# Side-chain swaps in a nanobody against a DUF2007 protein

The target was a DUF2007 domain-containing protein from Verrucomicrobiota.

Target sequence: MITVAECANVDEALMIKSMLAGSGIEALVPDEFTAQNAPPYLFAGRGVRVQVNEDDAQNAREIIASLEIEES

Starting nanobody, numbered sequentially rather than by an antibody scheme: QVQLVETGGGLVQAGGSLRLSCAASGNFSHMALMGWYRQAPGKQRELVAAIQSNGAAYYADSVQGRFTISRDNAKNAVYLQMNSLTPEDTAVYFCNALRKKGSSPSDFVLYWGQGTQVTVSS

Folding the sequences together gives this model.
């Protein structure tokens, strides 16, 4: 499993997981329950991780990169 | 500023339907991931549905087959059609948008609307 995103909170992580699922990529948020049940854990500085299988990592990164938008 | 404004909430009887709308304004444009969360009293927020700019959609198991998310990229709008509603669907529904401002794995921004109440009576 490879980390492809480190989110500020579980809400961001679950949206990214959902996006990957909609594109056919299975993702895990291993910190999901810790982030929900122990909010002070979010202040440990590493963020909430989204992980995929190594074989999916390149595709997942490309899909996540598609969220980049240019501000006008 | 990016602003999300939800409409379409209300009171409906079980078995009924509602359609929620969310319009995005400001510098927010066509590459964002948009979706809906809901929160019932005394419960944690749950992701209901999300849709990418290309139309690829995700649904929570609890709403699969009953809810349909769609979007209009020209209007920066997202919609949630809710059919076969049950009292368990009663919640405040929040429109969300996620974007990424850079290449770092931590460069996300999540925007929230103020929410719209959906009440399903038995």
């Amino acid at each position: 499993m490879i980390t492809v995103a480190e989110c500020a909170n579980v809400d961001e992580a679950l949206m990214i997981k959902s996006m990957l699922a909609g594109s056919g990529i299975e993702a895990l948020v291993p910190d999901e329950f810790t982030a929900q049940n122990a909010p002070p854990y979010l202040f440990a500085g590493r963020g909430v991780r989204v992980q995929v299988n190594e074989d999916d990592a390149q595709n997942a990164r490309e899909i996540i990169a598609s969220l980049e938008i240019e501000e006008s | 500023q990016v602003q999300l404004v939800e409409t379409g909430g209300g009171l409906v009887q079980a078995g009924g339907s509602l359609r929620l709308s969310c319009a995005a304004s400001g510098n927010f444009s066509h590459m964002a991931l948009m979706g809906w969360y809901r929160q019932a009293p005394g419960k944690q927020r749950e992701l209901v549905a999300a849709i990418q700019s290309n139309g690829a959609a995700y649904y929570a198991d609890s709403v699969q087959g009953r809810f349909t998310i769609s979007r209009d990229n020209a209007k920066n709008a997202v919609y949630l059609q809710m059919n076969s509603l049950t009292p368990e669907d009663t919640a405040v529904y929040f429109c969300n948008a996620l974007r990424k401002k850079g290449s770092s794995p931590s460069d996300f921004v999540l925007y929230w609307g103020q929410g719209t109440q959906v009440t399903v009576s038995s």

Every structure and binding outcome here was computed, and none was measured.

## Trial 1: N96R

According to the prediction, N96R made the binder worse at holding the target. In the binder's CDR3 loop, Asn96 had only grazed target Met15. Arginine rested against it and formed a salt bridge with target Asp11, but binder Leu98 lost target Leu67, and binder Arg99 lost its bridge to target Glu71. Those losses may have outweighed the gain. The starting design remained the parent, the best design so far.

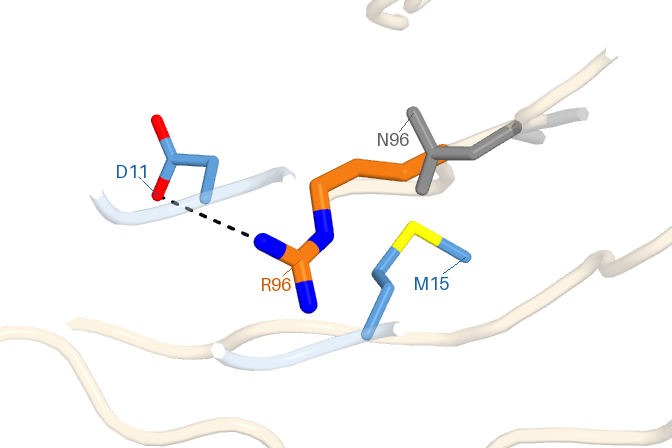
N96R beside target Asp11 and Met15, with the old side chain gray, the new one orange and target residues blue. The close-ups each come from a single predicted structure, whose polar contacts are dashed; the discussion ignores those that don't recur across predictions.

## Trial 2: Y58H

With Y58H, predicted binding improved over the parent. Tyrosine at this CDR2 position had lain against target Ser18 and Ala21. Histidine, whose smaller ring can donate or accept hydrogen bonds, kept both contacts and bonded to Ser18, a plausible source of the gain. Binder Leu47 also reached target Leu14. The swap was carried forward.

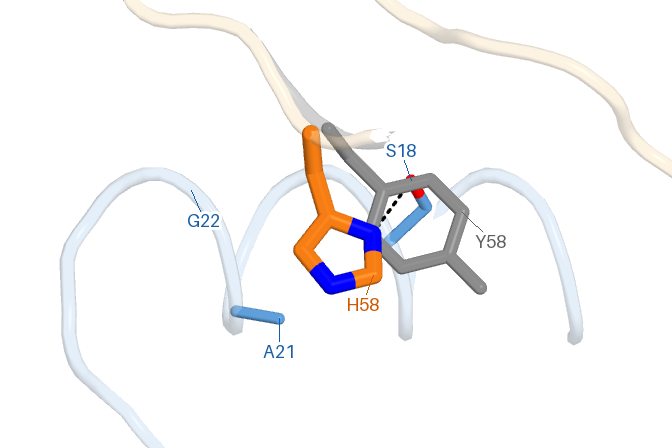
Y58H beside target Ser18, Ala21 and Gly22.

## Trial 3: K100Y

The K100Y variant's engagement with the target likely faded. In CDR3, Lys100 had touched target Ile64, Leu67 and Glu68. Tyrosine kept the backbone hydrogen bond to Leu67 but lost Ile64, and binder Ser29 lost target Ile69. A rigid ring may have suited this helix end less than a flexible, positive chain. The swap was dropped.

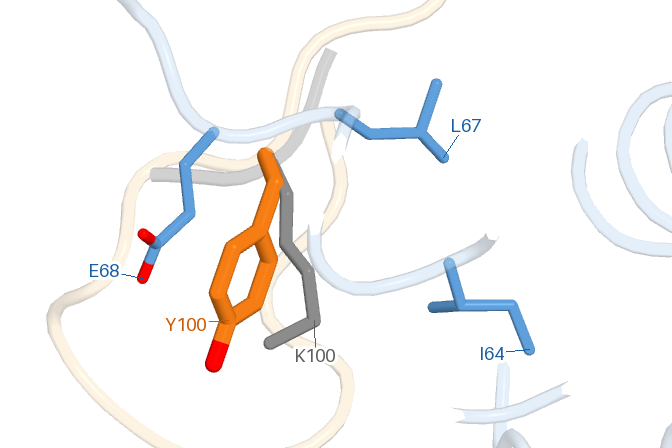
K100Y beside target Ile64, Leu67 and Glu68.

## Trial 4: L98E

By the prediction, L98E left the binder far worse at holding the target, and it was discarded. Leu98 in CDR3 had nestled against target Glu12, Met15 and Ile16, whereas the variant could not be placed reliably. Burying a negative charge among hydrophobic side chains, beside another glutamate, was probably costly.

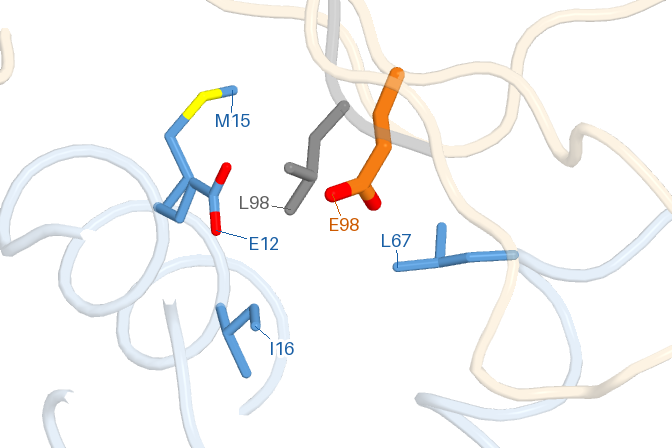
L98E, overlaid on the parent's pose, with target Glu12, Met15, Ile16 and Leu67.

## Trial 5: P105R

With P105R, computed binding held steady against the parent. Pro105 in CDR3 had made a backbone hydrogen bond with target Glu6. Arginine preserved it, added a salt bridge to Glu6 and stretched along target Thr3, Val4 and Ala5. The cost of immobilizing a long, well-hydrated chain may have cancelled these additions. Proline stayed.

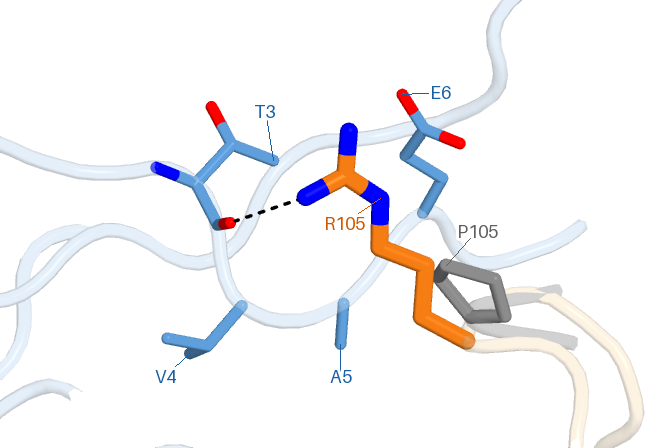
P105R beside target Thr3, Val4, Ala5 and Glu6.

## Trial 6: G102D

The G102D variant's engagement likely remained steady. Glycine and aspartate at this CDR3 position both merely brushed target Glu68, perhaps too lightly for the added charge to matter. The parent was unchanged.

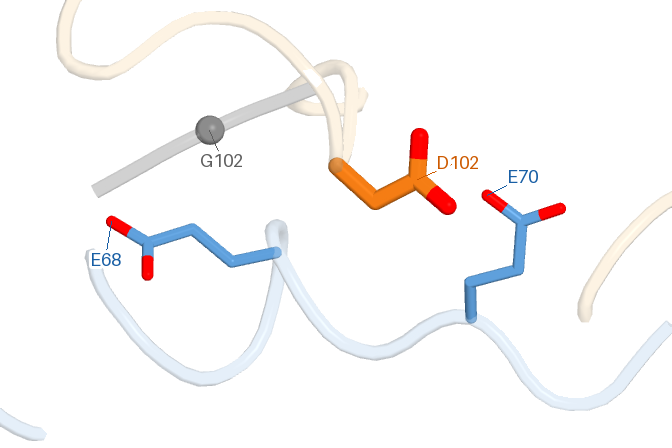
G102D beside target Glu68 and Glu70.

## Trial 7: F108I/L110V

F108I/L110V was predicted to make the binder far worse at holding the target, and neither swap was kept. In CDR3, Phe108 had sat among target Ala5, Cys7, Ile16 and Ile64, while Leu110 met target Asp11 and Glu12. No dependable pose emerged for the variant. The smaller side chains may have left gaps despite being hydrophobic, though neither could be blamed alone.

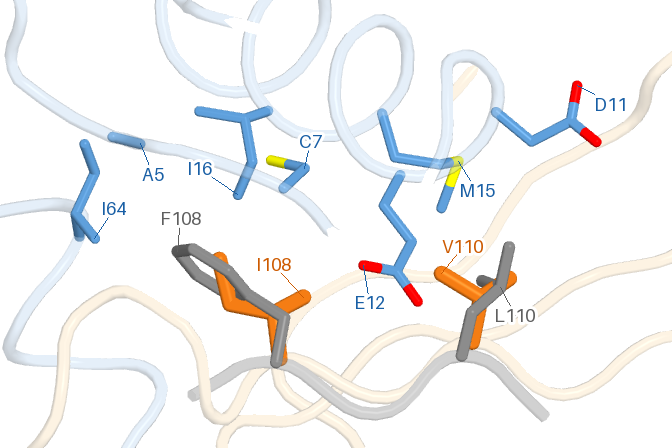
F108I/L110V with target Ala5, Cys7, Asp11, Glu12, Met15, Ile16 and Ile64.

## Trial 8: A50T/P105Y

With A50T/P105Y, modelled binding improved over the parent. In CDR2, Ala50 had scarcely reached target Ser18, whereas threonine, with its hydroxyl, packed and hydrogen-bonded there. Binder Tyr105 kept the backbone bond to target Glu6, leaned on target Arg61 and Ile64, and bonded to the Arg61 backbone. This trial alone could not divide the credit. Both swaps joined Y58H in the parent.

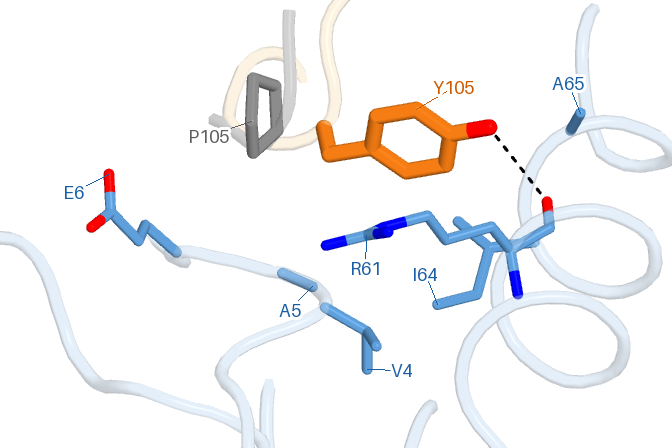
P105Y with target Val4, Ala5, Glu6, Arg61, Ile64 and Ala65.

## Trial 9: A32E/T50D

The A32E/T50D variant's engagement likely weakened, and the pair was dropped. In CDR1, Ala32 had skimmed target Leu67, while glutamate pressed against target Ser66 and Leu67. Binder Asp50 retained the bond to target Ser18, but binder Leu47 lost target Leu14. Adding two negative charges against an acidic target may have hurt, although their effects were not separated.

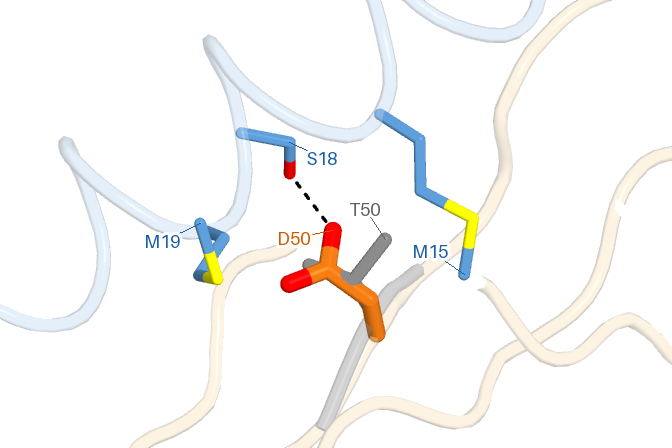
T50D beside target Met15, Ser18 and Met19.

## Trial 10: N96H/K100N

According to the prediction, N96H/K100N made the binder's hold far worse, so the parent stood. Binder His96 touched target Met15, as asparagine had. Binder Asn100 lost target Ile64 but gained a backbone bond to target Ile69. These modest changes did not explain so large a decline, though losing lysine's charge may have contributed.

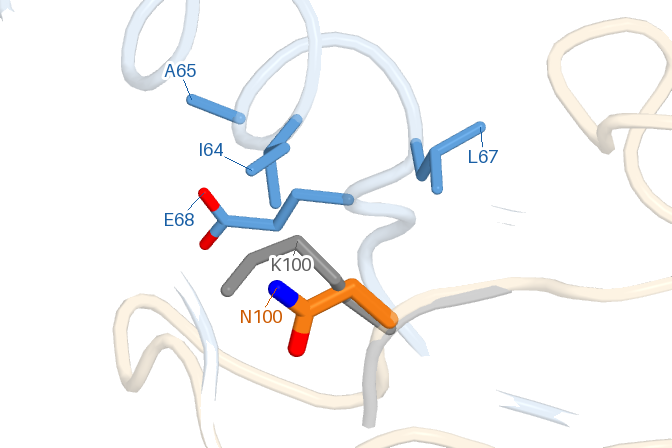
K100N beside target Ile64, Ala65, Leu67 and Glu68.

## Trial 11: K100R

With K100R, predicted binding stayed level with the parent. The binder's new arginine bonded to the backbone of target Ile64 and Ala65, and its own backbone pairing shifted from target Leu67 to Glu68 and Glu70. Either long, positive side chain apparently suited this acidic stretch. Lysine was retained.

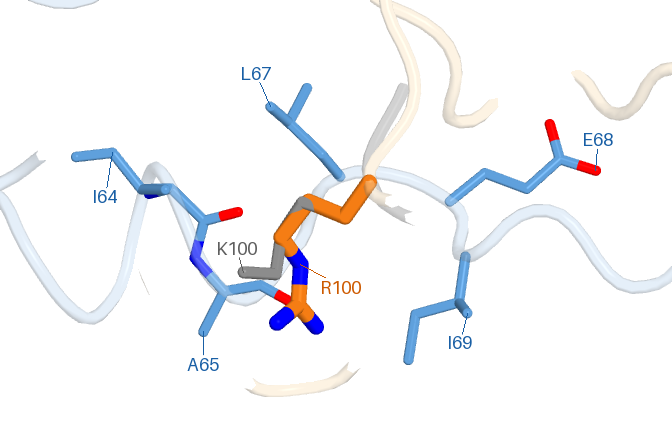
K100R with target Ile64, Ala65, Leu67, Glu68 and Ile69.

## Trial 12: Y105N

The Y105N variant likely engaged the target about as well as the parent. Asparagine gave up target Arg61 but kept its contact with target Ile64 and the backbone bond to target Glu6, suggesting that the ring was dispensable. Tyr105 stayed in the parent.

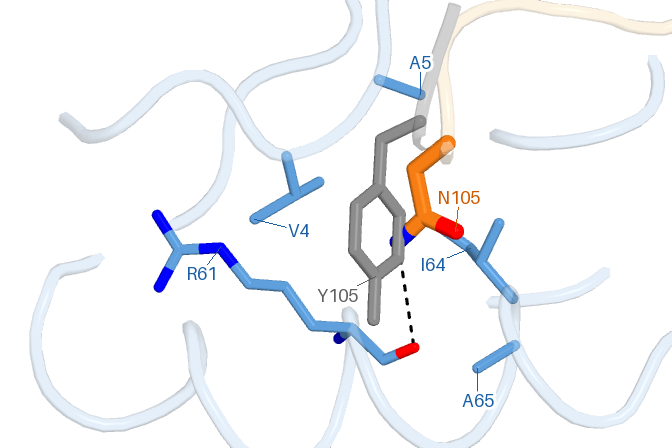
Y105N with target Val4, Ala5, Arg61, Ile64 and Ala65.

## Trial 13: T50L

In the prediction, T50L made the binder far worse at holding the target. Leucine touched target Met15 and Ser18 but could not replace threonine's hydrogen bond. Tyr37, in the binder's framework, also lost target Asp11 and Met15, so the extra bulk may have disturbed neighboring packing. Threonine was kept.

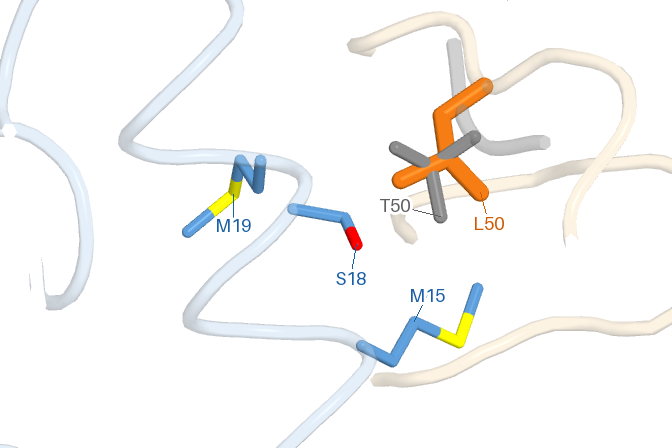
T50L beside target Met15, Ser18 and Met19.

## Trial 14: Y105I

With Y105I, computed binding held steady, and the parent stood. Isoleucine lay against target Val4 and Glu6 instead of Arg61 and Ile64. The backbone bond to Glu6 again survived a change of side chain.

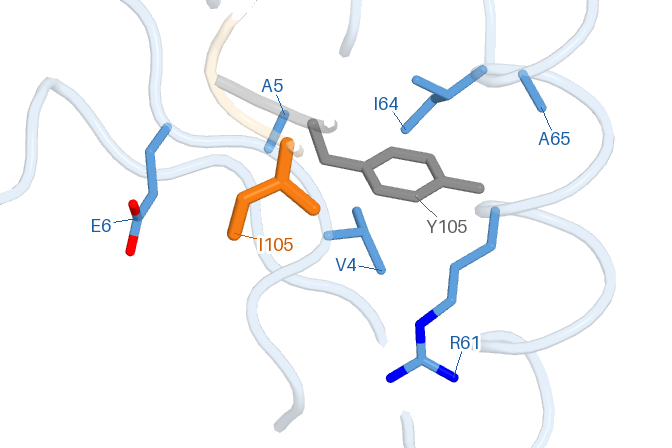
Y105I with target Val4, Ala5, Glu6, Arg61, Ile64 and Ala65.

## Trial 15: H58I

The H58I variant's engagement likely faded. Isoleucine covered target Ser18, Ala21 and Gly22 but, like the original tyrosine, made no hydrogen bond to Ser18. Both comparisons pointed to that bond as the advantage of binder His58, which was retained.

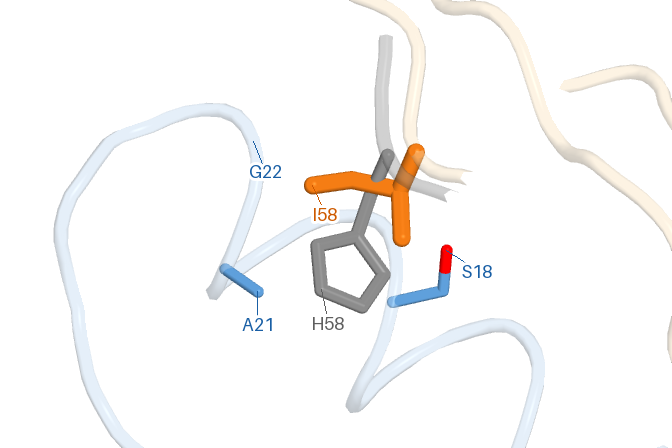
H58I beside target Ser18, Ala21 and Gly22.

## Trial 16: Y105P

According to the prediction, Y105P made the binder no better or worse at holding the target. Proline lost target Arg61 and Ile64, leaving only the backbone bond to target Glu6. Because this reversal undid half of trial 8 without evident cost, A50T probably supplied that gain. The parent kept tyrosine.

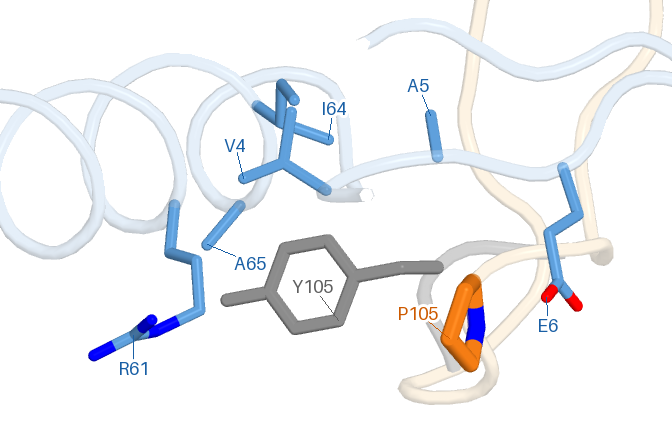
Y105P with target Val4, Ala5, Glu6, Arg61, Ile64 and Ala65.

## Trial 17: T50W/V109T

With T50W/V109T, predicted binding deteriorated sharply, and both swaps were dropped. Binder Thr50 had bonded to target Ser18, while Val109 in CDR3 hardly met target Glu12. The variant had no trustworthy pose. Crowding by tryptophan would fit the T50L result, but V109T was never tested alone.

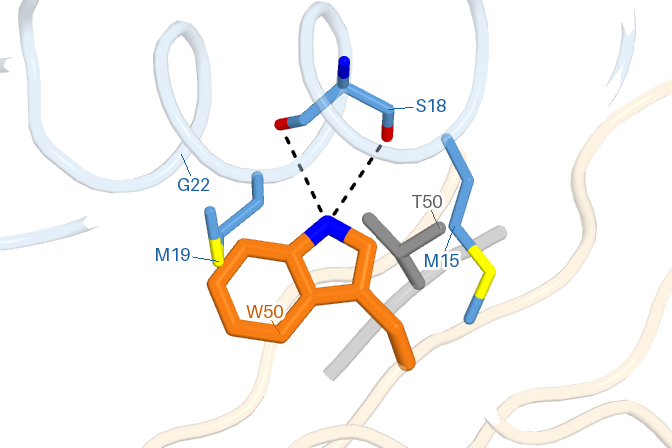
T50W with target Met15, Ser18, Met19 and Gly22.

## Trial 18: T50R

The T50R variant's engagement likely fell steeply, and threonine stayed. No convincing complex was predicted. Arginine can form hydrogen bonds, but it was probably too long for the space threonine occupied against target Ser18.

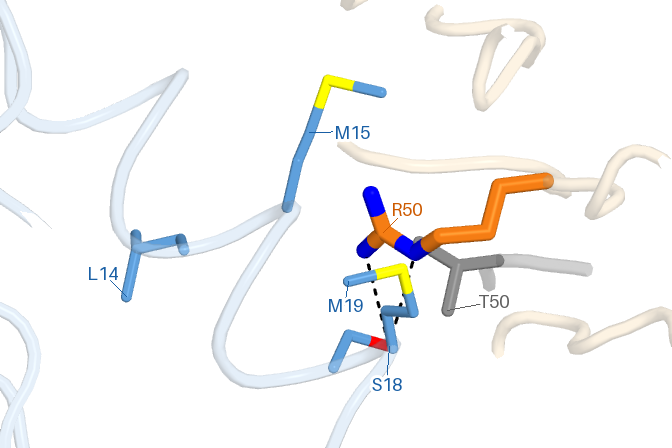
T50R with target Leu14, Met15, Ser18 and Met19.

## Trial 19: A32S

A32S was predicted to make the binder better at holding the target, and it was kept. Where binder Ala32 had grazed target Leu67, serine hydrogen-bonded to target Glu68 through both backbone and side chain. Binder His30 also bonded to Glu68, and binder Leu33 reached Leu67. These CDR1 gains apparently outweighed losses in CDR3, including the backbone bond from Lys100 to target Leu67.

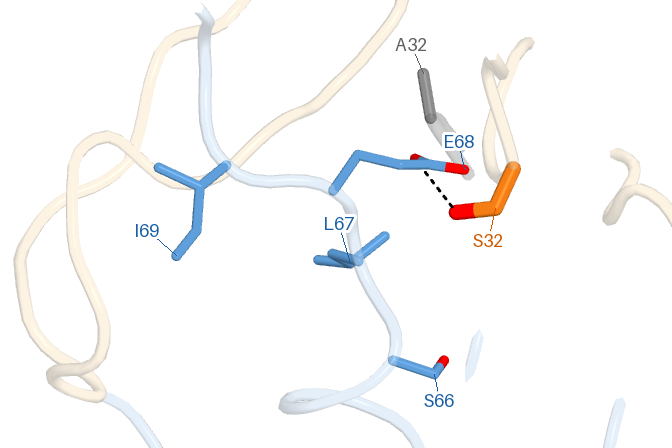
A32S beside target Ser66, Leu67, Glu68 and Ile69.

## The final design: A32S/A50T/Y58H/P105Y

The best design was predicted to bind far better than the starting nanobody, and its interface was modelled with confidence.

Final sequence: QVQLVETGGGLVQAGGSLRLSCAASGNFSHMSLMGWYRQAPGKQRELVATIQSNGAAHYADSVQGRFTISRDNAKNAVYLQMNSLTPEDTAVYFCNALRKKGSSYSDFVLYWGQGTQVTVSS

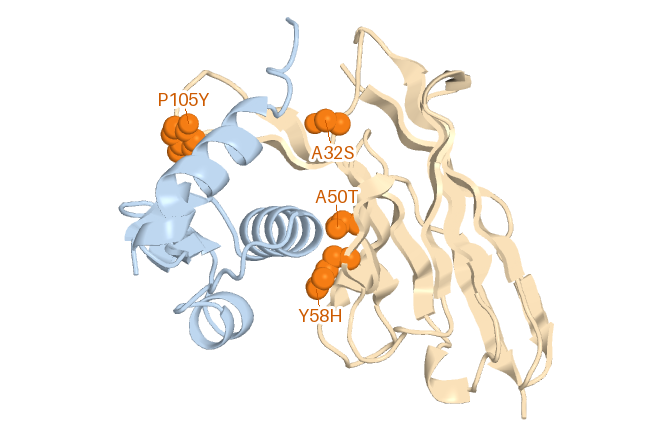
The whole final complex, with the target pale blue, the binder pale orange and side chains changed from the start as orange spheres.

## What this target wants from a binder

The predictions favored a hydrophobic center, with binder Leu98, Phe108 and Leu110 covering the surface around target Met15, Ile16 and Ile64. Adding a charge at Leu98, or shrinking the other two together, was very costly. Binder Tyr37 and Arg45 met target Asp11 nearby, though neither was varied.

Around that center, the predictions favored compact hydrogen-bonding side chains: binder Thr50 and His58 facing target Ser18, and binder Ser32 facing target Glu68. Binder position 100 did best with lysine or arginine, while position 105 tolerated every residue tried, always keeping its backbone bond to target Glu6.

In the binder, the predictions argued against bulk at position 50, arginine at 96, tyrosine at 100, isoleucine at 58, acids at 32 and 50 together, and the N96H/K100N pair. Extra contacts alone, even salt bridges, did not ensure better predicted binding.